The target is the probable cold shock protein A of Mycobacteriaceae.

Target sequence: MAQGTVKWFNGEKGFGFIAPDSGDQDLFVHYSEIQGSGFKSLEENQRVQFEVGQGPKGPQATQVSAV

Starting nanobody, numbered sequentially along the chain: EVQLVESGGGLVQPGGSLRLSCAASGRTSIIQSEAWFRQAPGQEREFVAGILIEFEVTLYADSVRGRFTNSRDNSKNTLYLQMNSLRAEDTAVYYCAAARSYSLTWLVKPEKYDYWGQGTLVTVSS

Predicted complex (target, then binder):
């Protein structure tokens, strides 16, 4: 799994962006990819791990969880 | 290719307002992010405001937050910067820039932009 830092997340819109440690382009993250139960949200500057994929709008993070 | 043309610059008194426009033409469908940068004489180019077009996410430099509003008319491929409560330190040449990729991390980095306009001068002076 890759690691990175949450740059921005909006719980009302249900998405955000993760800056990967690799320095590559930020990854889009939809709230449905956040692992765990209950309310799925991320905080700015939160450390996360994830799988890297490609979505219709560009690079995307999946299987996102706290590190 | 993509061409960017800025307009709307001019002379204005402190506390005044201006609206800048950046019209994009050419292969505009490849543009995913746009931003305003500014450069005062003897200074490095400074990020002002940027947008991830499809996501409609806007980022502002701290120095302009609350005073400037970035917006886009997608039907005209035109980026606007509404500048209110202008100060002498806002005096600069304002540049529009566009990139073929998105990234909030890259939005503030001039080297990540593929296309640049020629600039429009804003002078704030009493």
């Amino acid at each position: 799994m890759a690691q990175g830092t949450v740059k921005w997340f909006n719980g009302e819109k249900g998405f955000g962006f993760i800056a990967p440690d690799s320095g590559d382009q930020d990854l889009f993250v939809h709230y449905s990819e956040i692992q765990g139960s209950g309310f799925k949200s991320l905080e700015e500057n939160q450390r996360v791990q994830f799988e890297v994929g490609q979505g219709p709008k560009g690079p995307q993070a999946t299987q996102v969880s706290a590190v | 290719e993509v061409q960017l043309v800025e307009s709307g610059g001019g002379l204005v008194q402190p506390g005044g307002s201006l609206r800048l426009s950046c019209a994009a033409s050419g292969r505009t469908s490849i543009i995913q992010s746009e931003a305003w940068f500014r450069q005062a004489p003897g200074q490095e180019r400074e990020f002002v405001a940027g947008i991830l077009i499809e996501f409609e996410v806007t980022l502002y430099a701290d120095s302009v937050r609350g005073r400037f509003t970035n917006s886009r008319d997608n039907s005209k491929n035109t980026l606007y910067l509404q500048m209110n409560s202008l100060r002498a330190e806002d005096t600069a040449v304002y540049y529009c820039a566009a990139a073929r990729s998105y990234s909030l991390t890259w939005l503030v980095k001039p080297e990540k932009y593929d296309y640049w306009g020629q600039g429009t001068l804003v002078t704030v002076s009493s």

Every structure and every effect on binding described here is a computational prediction, not a measurement.

The first mutant changes two residues in the binder's CDR3, tyrosine 102 to leucine and leucine 104 to serine. Tyr102 lies against target Phe17 and Pro59 and hydrogen-bonds to Gln25 and the Pro59 backbone, while Leu104 covers Trp8 and Phe17. The complex is likely far looser than with the reference, here the starting design. No reliable pose emerges, perhaps because both substitutions take hydrophobic surface away from the target's aromatic rings.

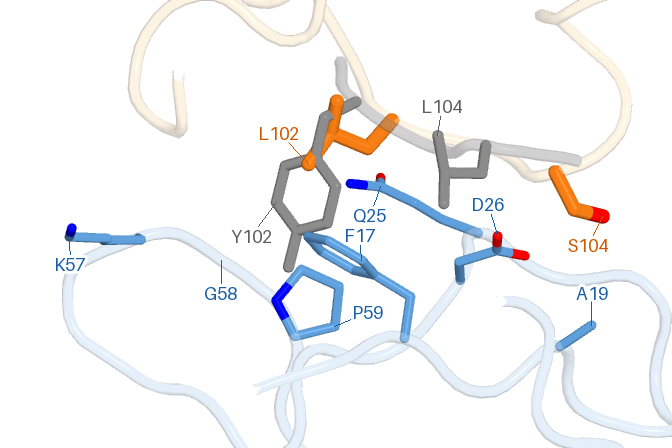
Tyrosine 102 to leucine and leucine 104 to serine, overlaid on the reference pose near target Phe17, Asp26 and Pro59, with old side chains gray, new ones orange and target residues blue. Dashes in these pictures mark polar contacts in a single prediction; the text counts only contacts that most of the models share.

Next come leucine 52 to alanine in CDR2 and threonine 105 to alanine in CDR3. Leu52 rests on target Phe17, and Thr105 hydrogen-bonds to Asp26 through both backbone and side chain. Carrying these, the nanobody is probably a much weaker binder. It cannot be placed with confidence, and either the lost packing or the lost hydroxyl could be responsible.

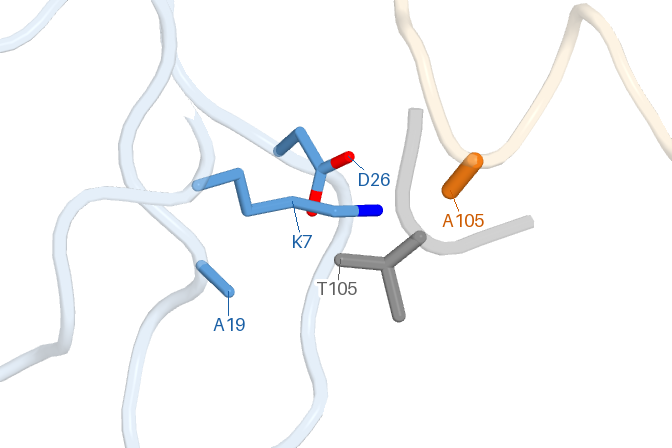
Threonine 105 to alanine, with target Lys7, Ala19 and Asp26.

The third mutant pairs phenylalanine 55 to tyrosine, in CDR2, with leucine 104 to isoleucine. Phe55 sits among target Phe15, Phe17, Phe28 and Lys57, and Leu104 on Trp8 and Phe17. Relative to the reference, the pair seems to disfavor complex formation. Ile104 additionally reaches Lys7, but Tyr55 loses Phe15. Binder Tyr102 and Ser103 also give up hydrogen bonds to the target backbone, suggesting that CDR3 is disturbed.

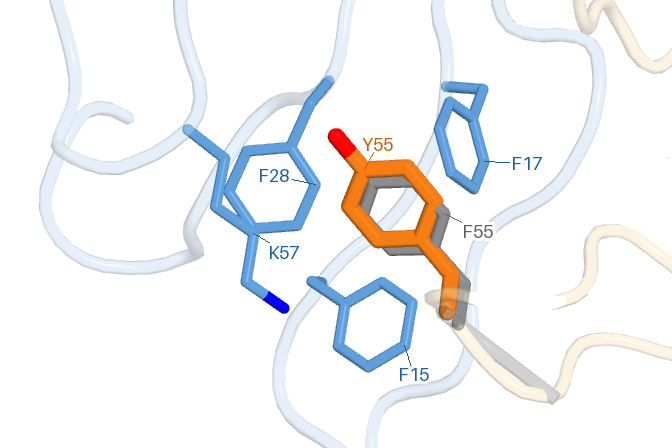
Phenylalanine 55 to tyrosine, with target Phe15, Phe17, Phe28 and Lys57.

Tyrosine 102 to isoleucine, on its own, replaces the ring that meets target Phe17 and Pro59. This yields a binder predicted to grip much less firmly than the reference. There is no convincing pose. A short, branched side chain presumably can neither span this surface nor supply the hydrogen bond to the Pro59 backbone.

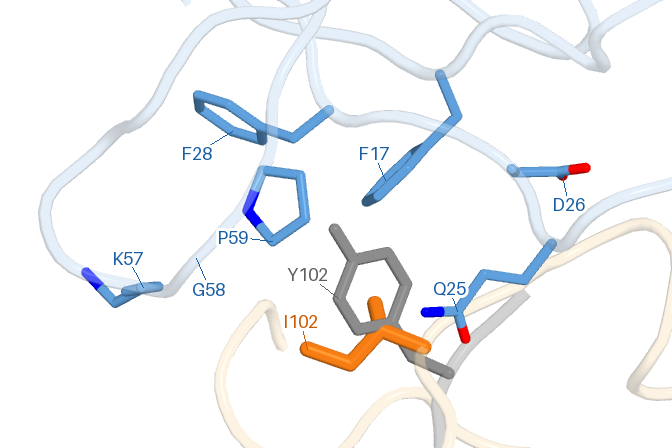
Tyrosine 102 to isoleucine, with target Phe17, Phe28 and Pro59.

Leucine 104 to tyrosine and threonine 105 to lysine together alter the binder's contacts with target Trp8, Phe17 and Asp26. This mutant is expected to bind far more loosely, and its position on the target is uncertain. Lysine might seem a natural partner for Asp26, but it cannot reproduce a short hydroxyl's hydrogen-bond geometry. This pair alone cannot tell us which substitution is responsible.

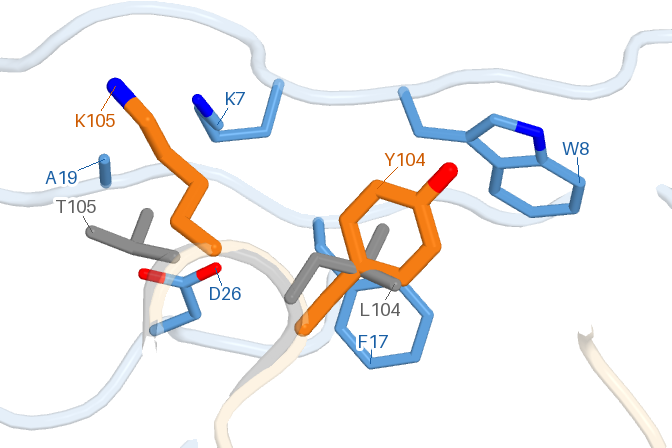
Leucine 104 to tyrosine and threonine 105 to lysine, overlaid on the reference pose near target Lys7, Trp8, Phe17 and Asp26.

Tyrosine 102 to tryptophan enlarges the ring lying against target Phe17 and Pro59. Predicted binding far surpasses that of the reference. The indole keeps Phe17, gives up Pro59, spreads over Asp26, Leu27 and Phe28, and hydrogen-bonds to the Lys57 backbone, while the main-chain bond to Gln25 survives. A broader ring that still carries a donor apparently fills this site better. This mutant becomes the reference.

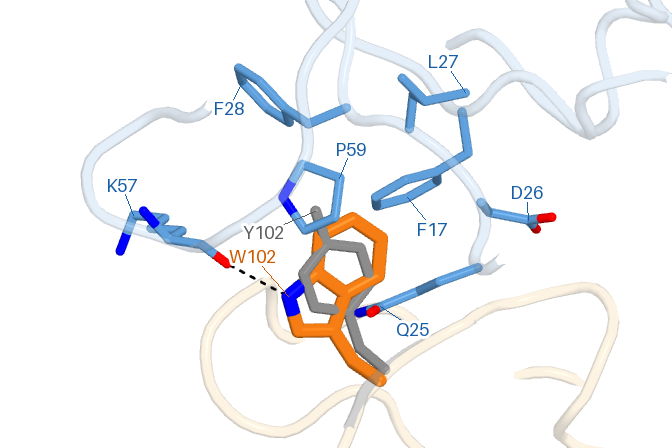
Tyrosine 102 to tryptophan, with target Phe17, Leu27, Phe28 and Lys57.

Glutamate 54 to serine changes a CDR2 residue that lies along target Lys57 and forms a salt bridge with it. The complex is likely looser than with the reference. Ser54 only grazes the lysine, so in this setting nothing appears to make up for the lost charge pair.

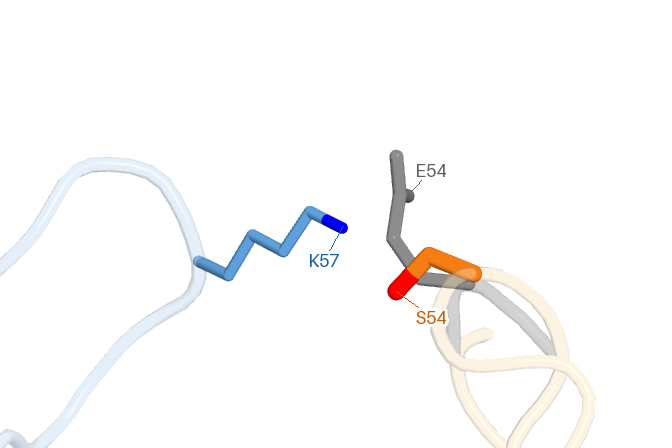
Glutamate 54 to serine, with target Lys57.

Phenylalanine 55 to tyrosine now comes alone, adding a hydroxyl to the ring between target Phe15, Phe17, Phe28 and Lys57. The nanobody is probably a much weaker binder for it. Again the Phe15 contact goes. Binder Trp102 also leaves target Leu27, and Ser103 loses its bond to the Asp26 backbone. I infer that this aromatic cluster accommodates a polar tip poorly.

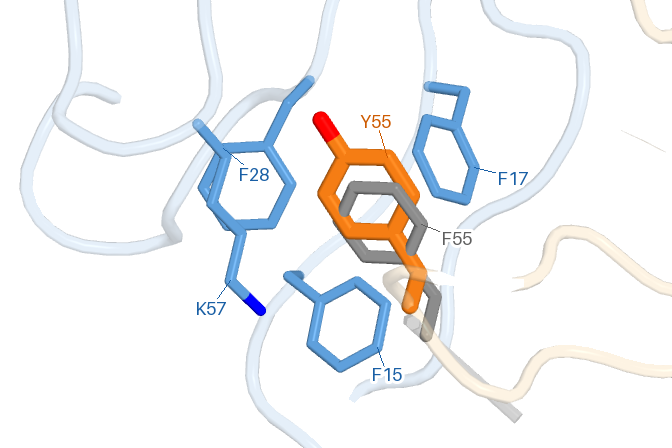
Phenylalanine 55 to tyrosine, with target Phe15, Phe17, Phe28 and Lys57.

The next mutant combines tryptophan 102 to tyrosine with threonine 105 to serine. Trp102 spans target Phe17 and Asp26 through Phe28, and Thr105 bonds to Asp26. Relative to the reference, the pair seems to disfavor complex formation strongly. Ser105 preserves the hydrogen bonds, whereas Tyr102 turns back toward Pro59 and loses Gln25, Asp26 and Leu27. Since tryptophan alone brought a large gain, its removal is the likelier cause.

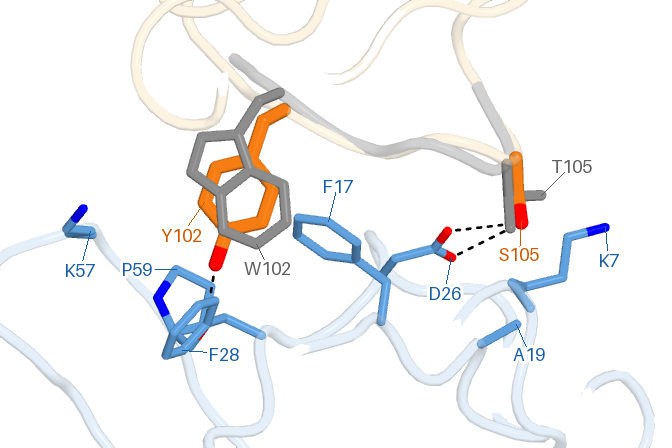
Tryptophan 102 to tyrosine and threonine 105 to serine, with target Phe17, Asp26, Phe28 and Pro59.

Glutamate 54 to serine is then paired with leucine 104 to tyrosine. In the reference, Glu54 forms the salt bridge to target Lys57, and Leu104 touches Trp8 while its backbone bonds to Asp26. The result is a binder predicted to grip more firmly. Tyr104 keeps that bond and covers Lys7, Trp8 and Phe17, Ser54 bonds to Lys57 through its backbone, and binder Val57 gains Phe17. Because Ser54 alone was unfavorable, the gain probably comes from the tyrosine's wider reach, which also casts suspicion on Lys105 in the earlier pair. Both substitutions enter the reference.

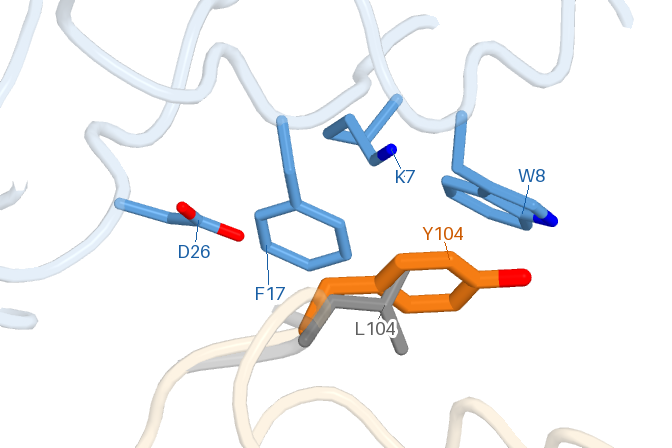
Leucine 104 to tyrosine, with target Lys7, Trp8, Phe17 and Asp26.

Serine 103 to tyrosine and tyrosine 104 to phenylalanine follow, both in CDR3. Ser103 hydrogen-bonds to the side chain and backbone of target Asp26, and Tyr104 lies on Lys7, Trp8 and Phe17. This mutant is expected to bind more loosely. Phe104 retains the same partners, but Tyr103 trades the Asp26 bonds for one to Gln25, and binder Trp102 loses its hold on Gln25 and Leu27. That points toward position 103, although the substitutions are not separated.

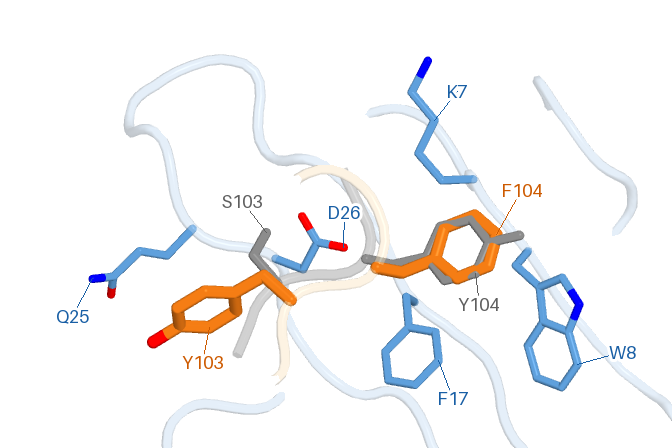
Serine 103 to tyrosine and tyrosine 104 to phenylalanine, with target Lys7, Trp8, Gln25 and Asp26.

Leucine 52 to isoleucine moves the branch point of a CDR2 side chain resting on target Phe17. Predicted binding trails far behind that of the reference. Ile52 still touches Phe17, so the contacts do not explain the drop.

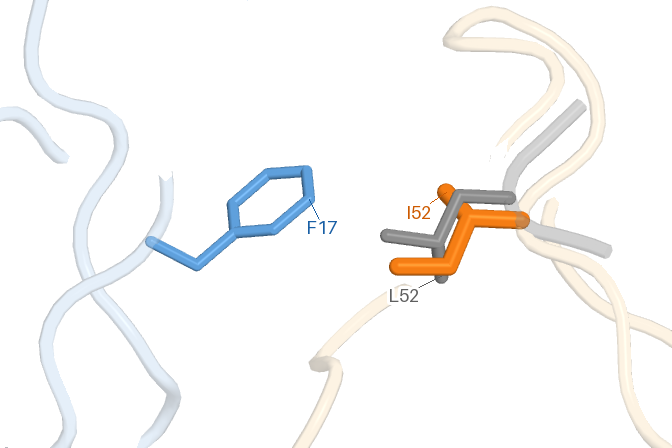
Leucine 52 to isoleucine, with target Phe17.

Leucine 52 to tyrosine offers target Phe17 an aromatic neighbor instead. The complex is likely far looser, and no dependable pose is found. Taken with the isoleucine and alanine mutants, this suggests a site that needs leucine's particular shape.

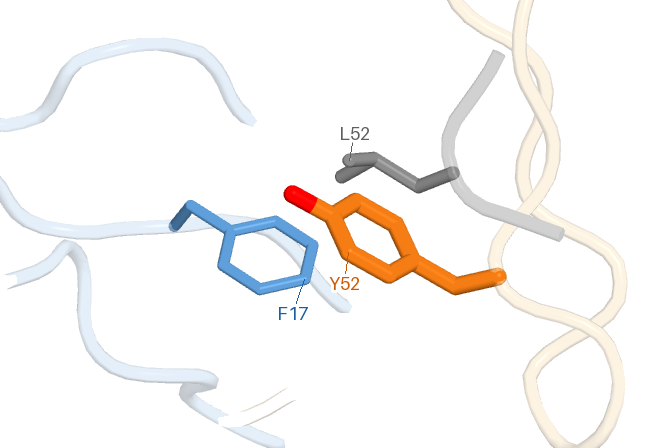
Leucine 52 to tyrosine, with target Phe17.

Serine 103 to valine removes the hydroxyl that engages target Asp26. Carrying it, the nanobody is probably a much weaker binder than the reference. Val103 leans on Gln25 and Asp26 without hydrogen bonding, and binder Trp102 loses Gln25, Asp26 and Leu27. As the tyrosine mutant hinted, the small serine seems both to anchor the loop and to help seat the tryptophan.

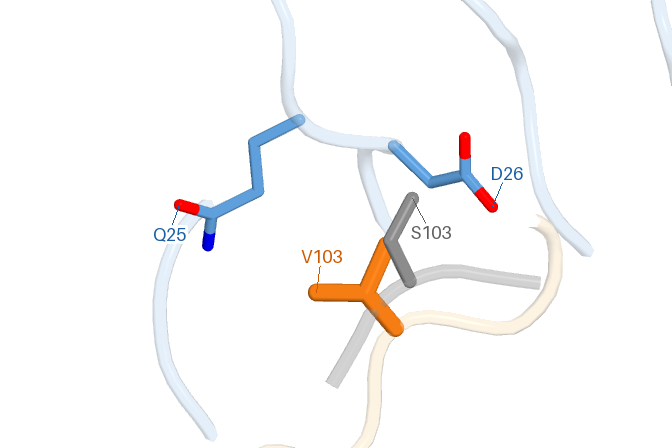
Serine 103 to valine, with target Gln25 and Asp26.

Serine 101 to valine changes a CDR3 residue with no persistent target contact. Relative to the reference, it seems to favor complex formation. Val101 settles against target Gln25, which binder Ser103 now touches too. The gain plausibly comes from adding packing without sacrificing an interface hydrogen bond. This mutant becomes the reference.

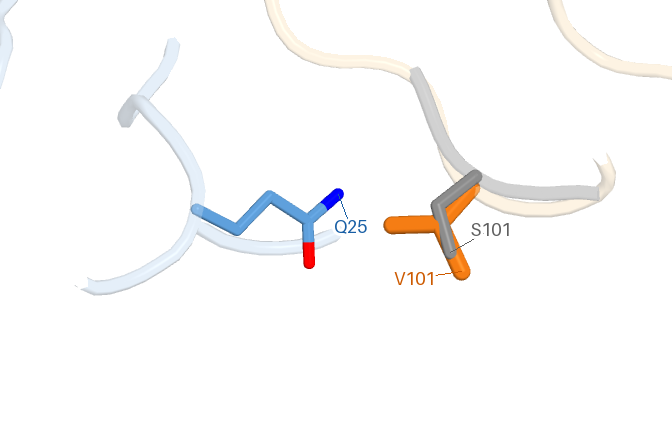
Serine 101 to valine, with target Gln25.

Tryptophan 102 to isoleucine with threonine 105 to tyrosine replaces both the indole over target Phe17, Leu27 and Phe28 and the small hydroxyl at Asp26. This yields a binder predicted to grip far less firmly, with no trustworthy pose. Isoleucine at 102 was already very damaging alone, so we learn little about Tyr105.

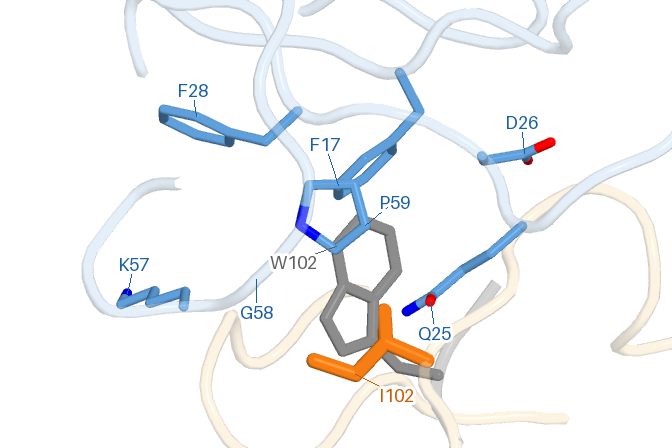
Tryptophan 102 to isoleucine, overlaid on the reference pose near target Phe17, Asp26 and Phe28.

The best design overall carries glutamate 54 to serine, serine 101 to valine, tyrosine 102 to tryptophan and leucine 104 to tyrosine. It has a confidently modelled interface and is predicted to bind far better than the starting nanobody.

Final sequence: EVQLVESGGGLVQPGGSLRLSCAASGRTSIIQSEAWFRQAPGQEREFVAGILISFEVTLYADSVRGRFTNSRDNSKNTLYLQMNSLRAEDTAVYYCAAARVWSYTWLVKPEKYDYWGQGTLVTVSS

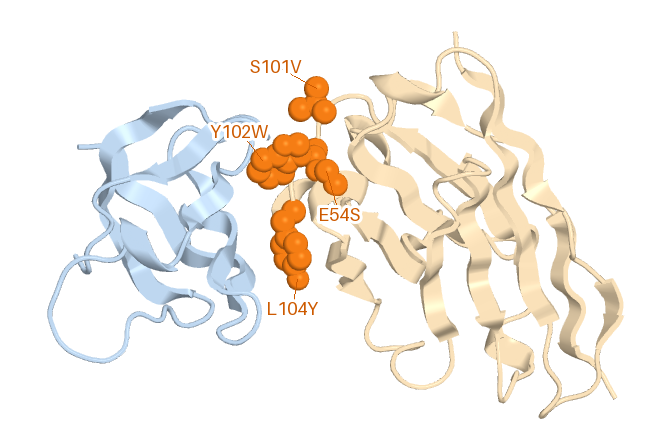
The final complex, with the target pale blue, the binder pale orange and the substituted side chains as orange spheres.

The predictions favor a binder that covers the target's exposed aromatics, Trp8, Phe15, Phe17 and Phe28, while hydrogen-bonding to the loop at Gln25 and Asp26. For the aromatic face, the binder is best served by tryptophan at 102, tyrosine at 104, phenylalanine at 55 and leucine at 52, with Val57 alongside. For the loop, the preference is for small hydroxyl residues, serine at 103 and threonine at 105, though 105 is never varied alone. Valine at 101 adds packing on target Gln25. The salt bridge from binder position 54 to target Lys57 appears helpful but dispensable. The things to avoid are aliphatic residues at 102, a hydroxyl on the ring at 55, reshaping Leu52, and bulky or nonpolar replacements for the residues that hydrogen-bond to the side chain of target Asp26.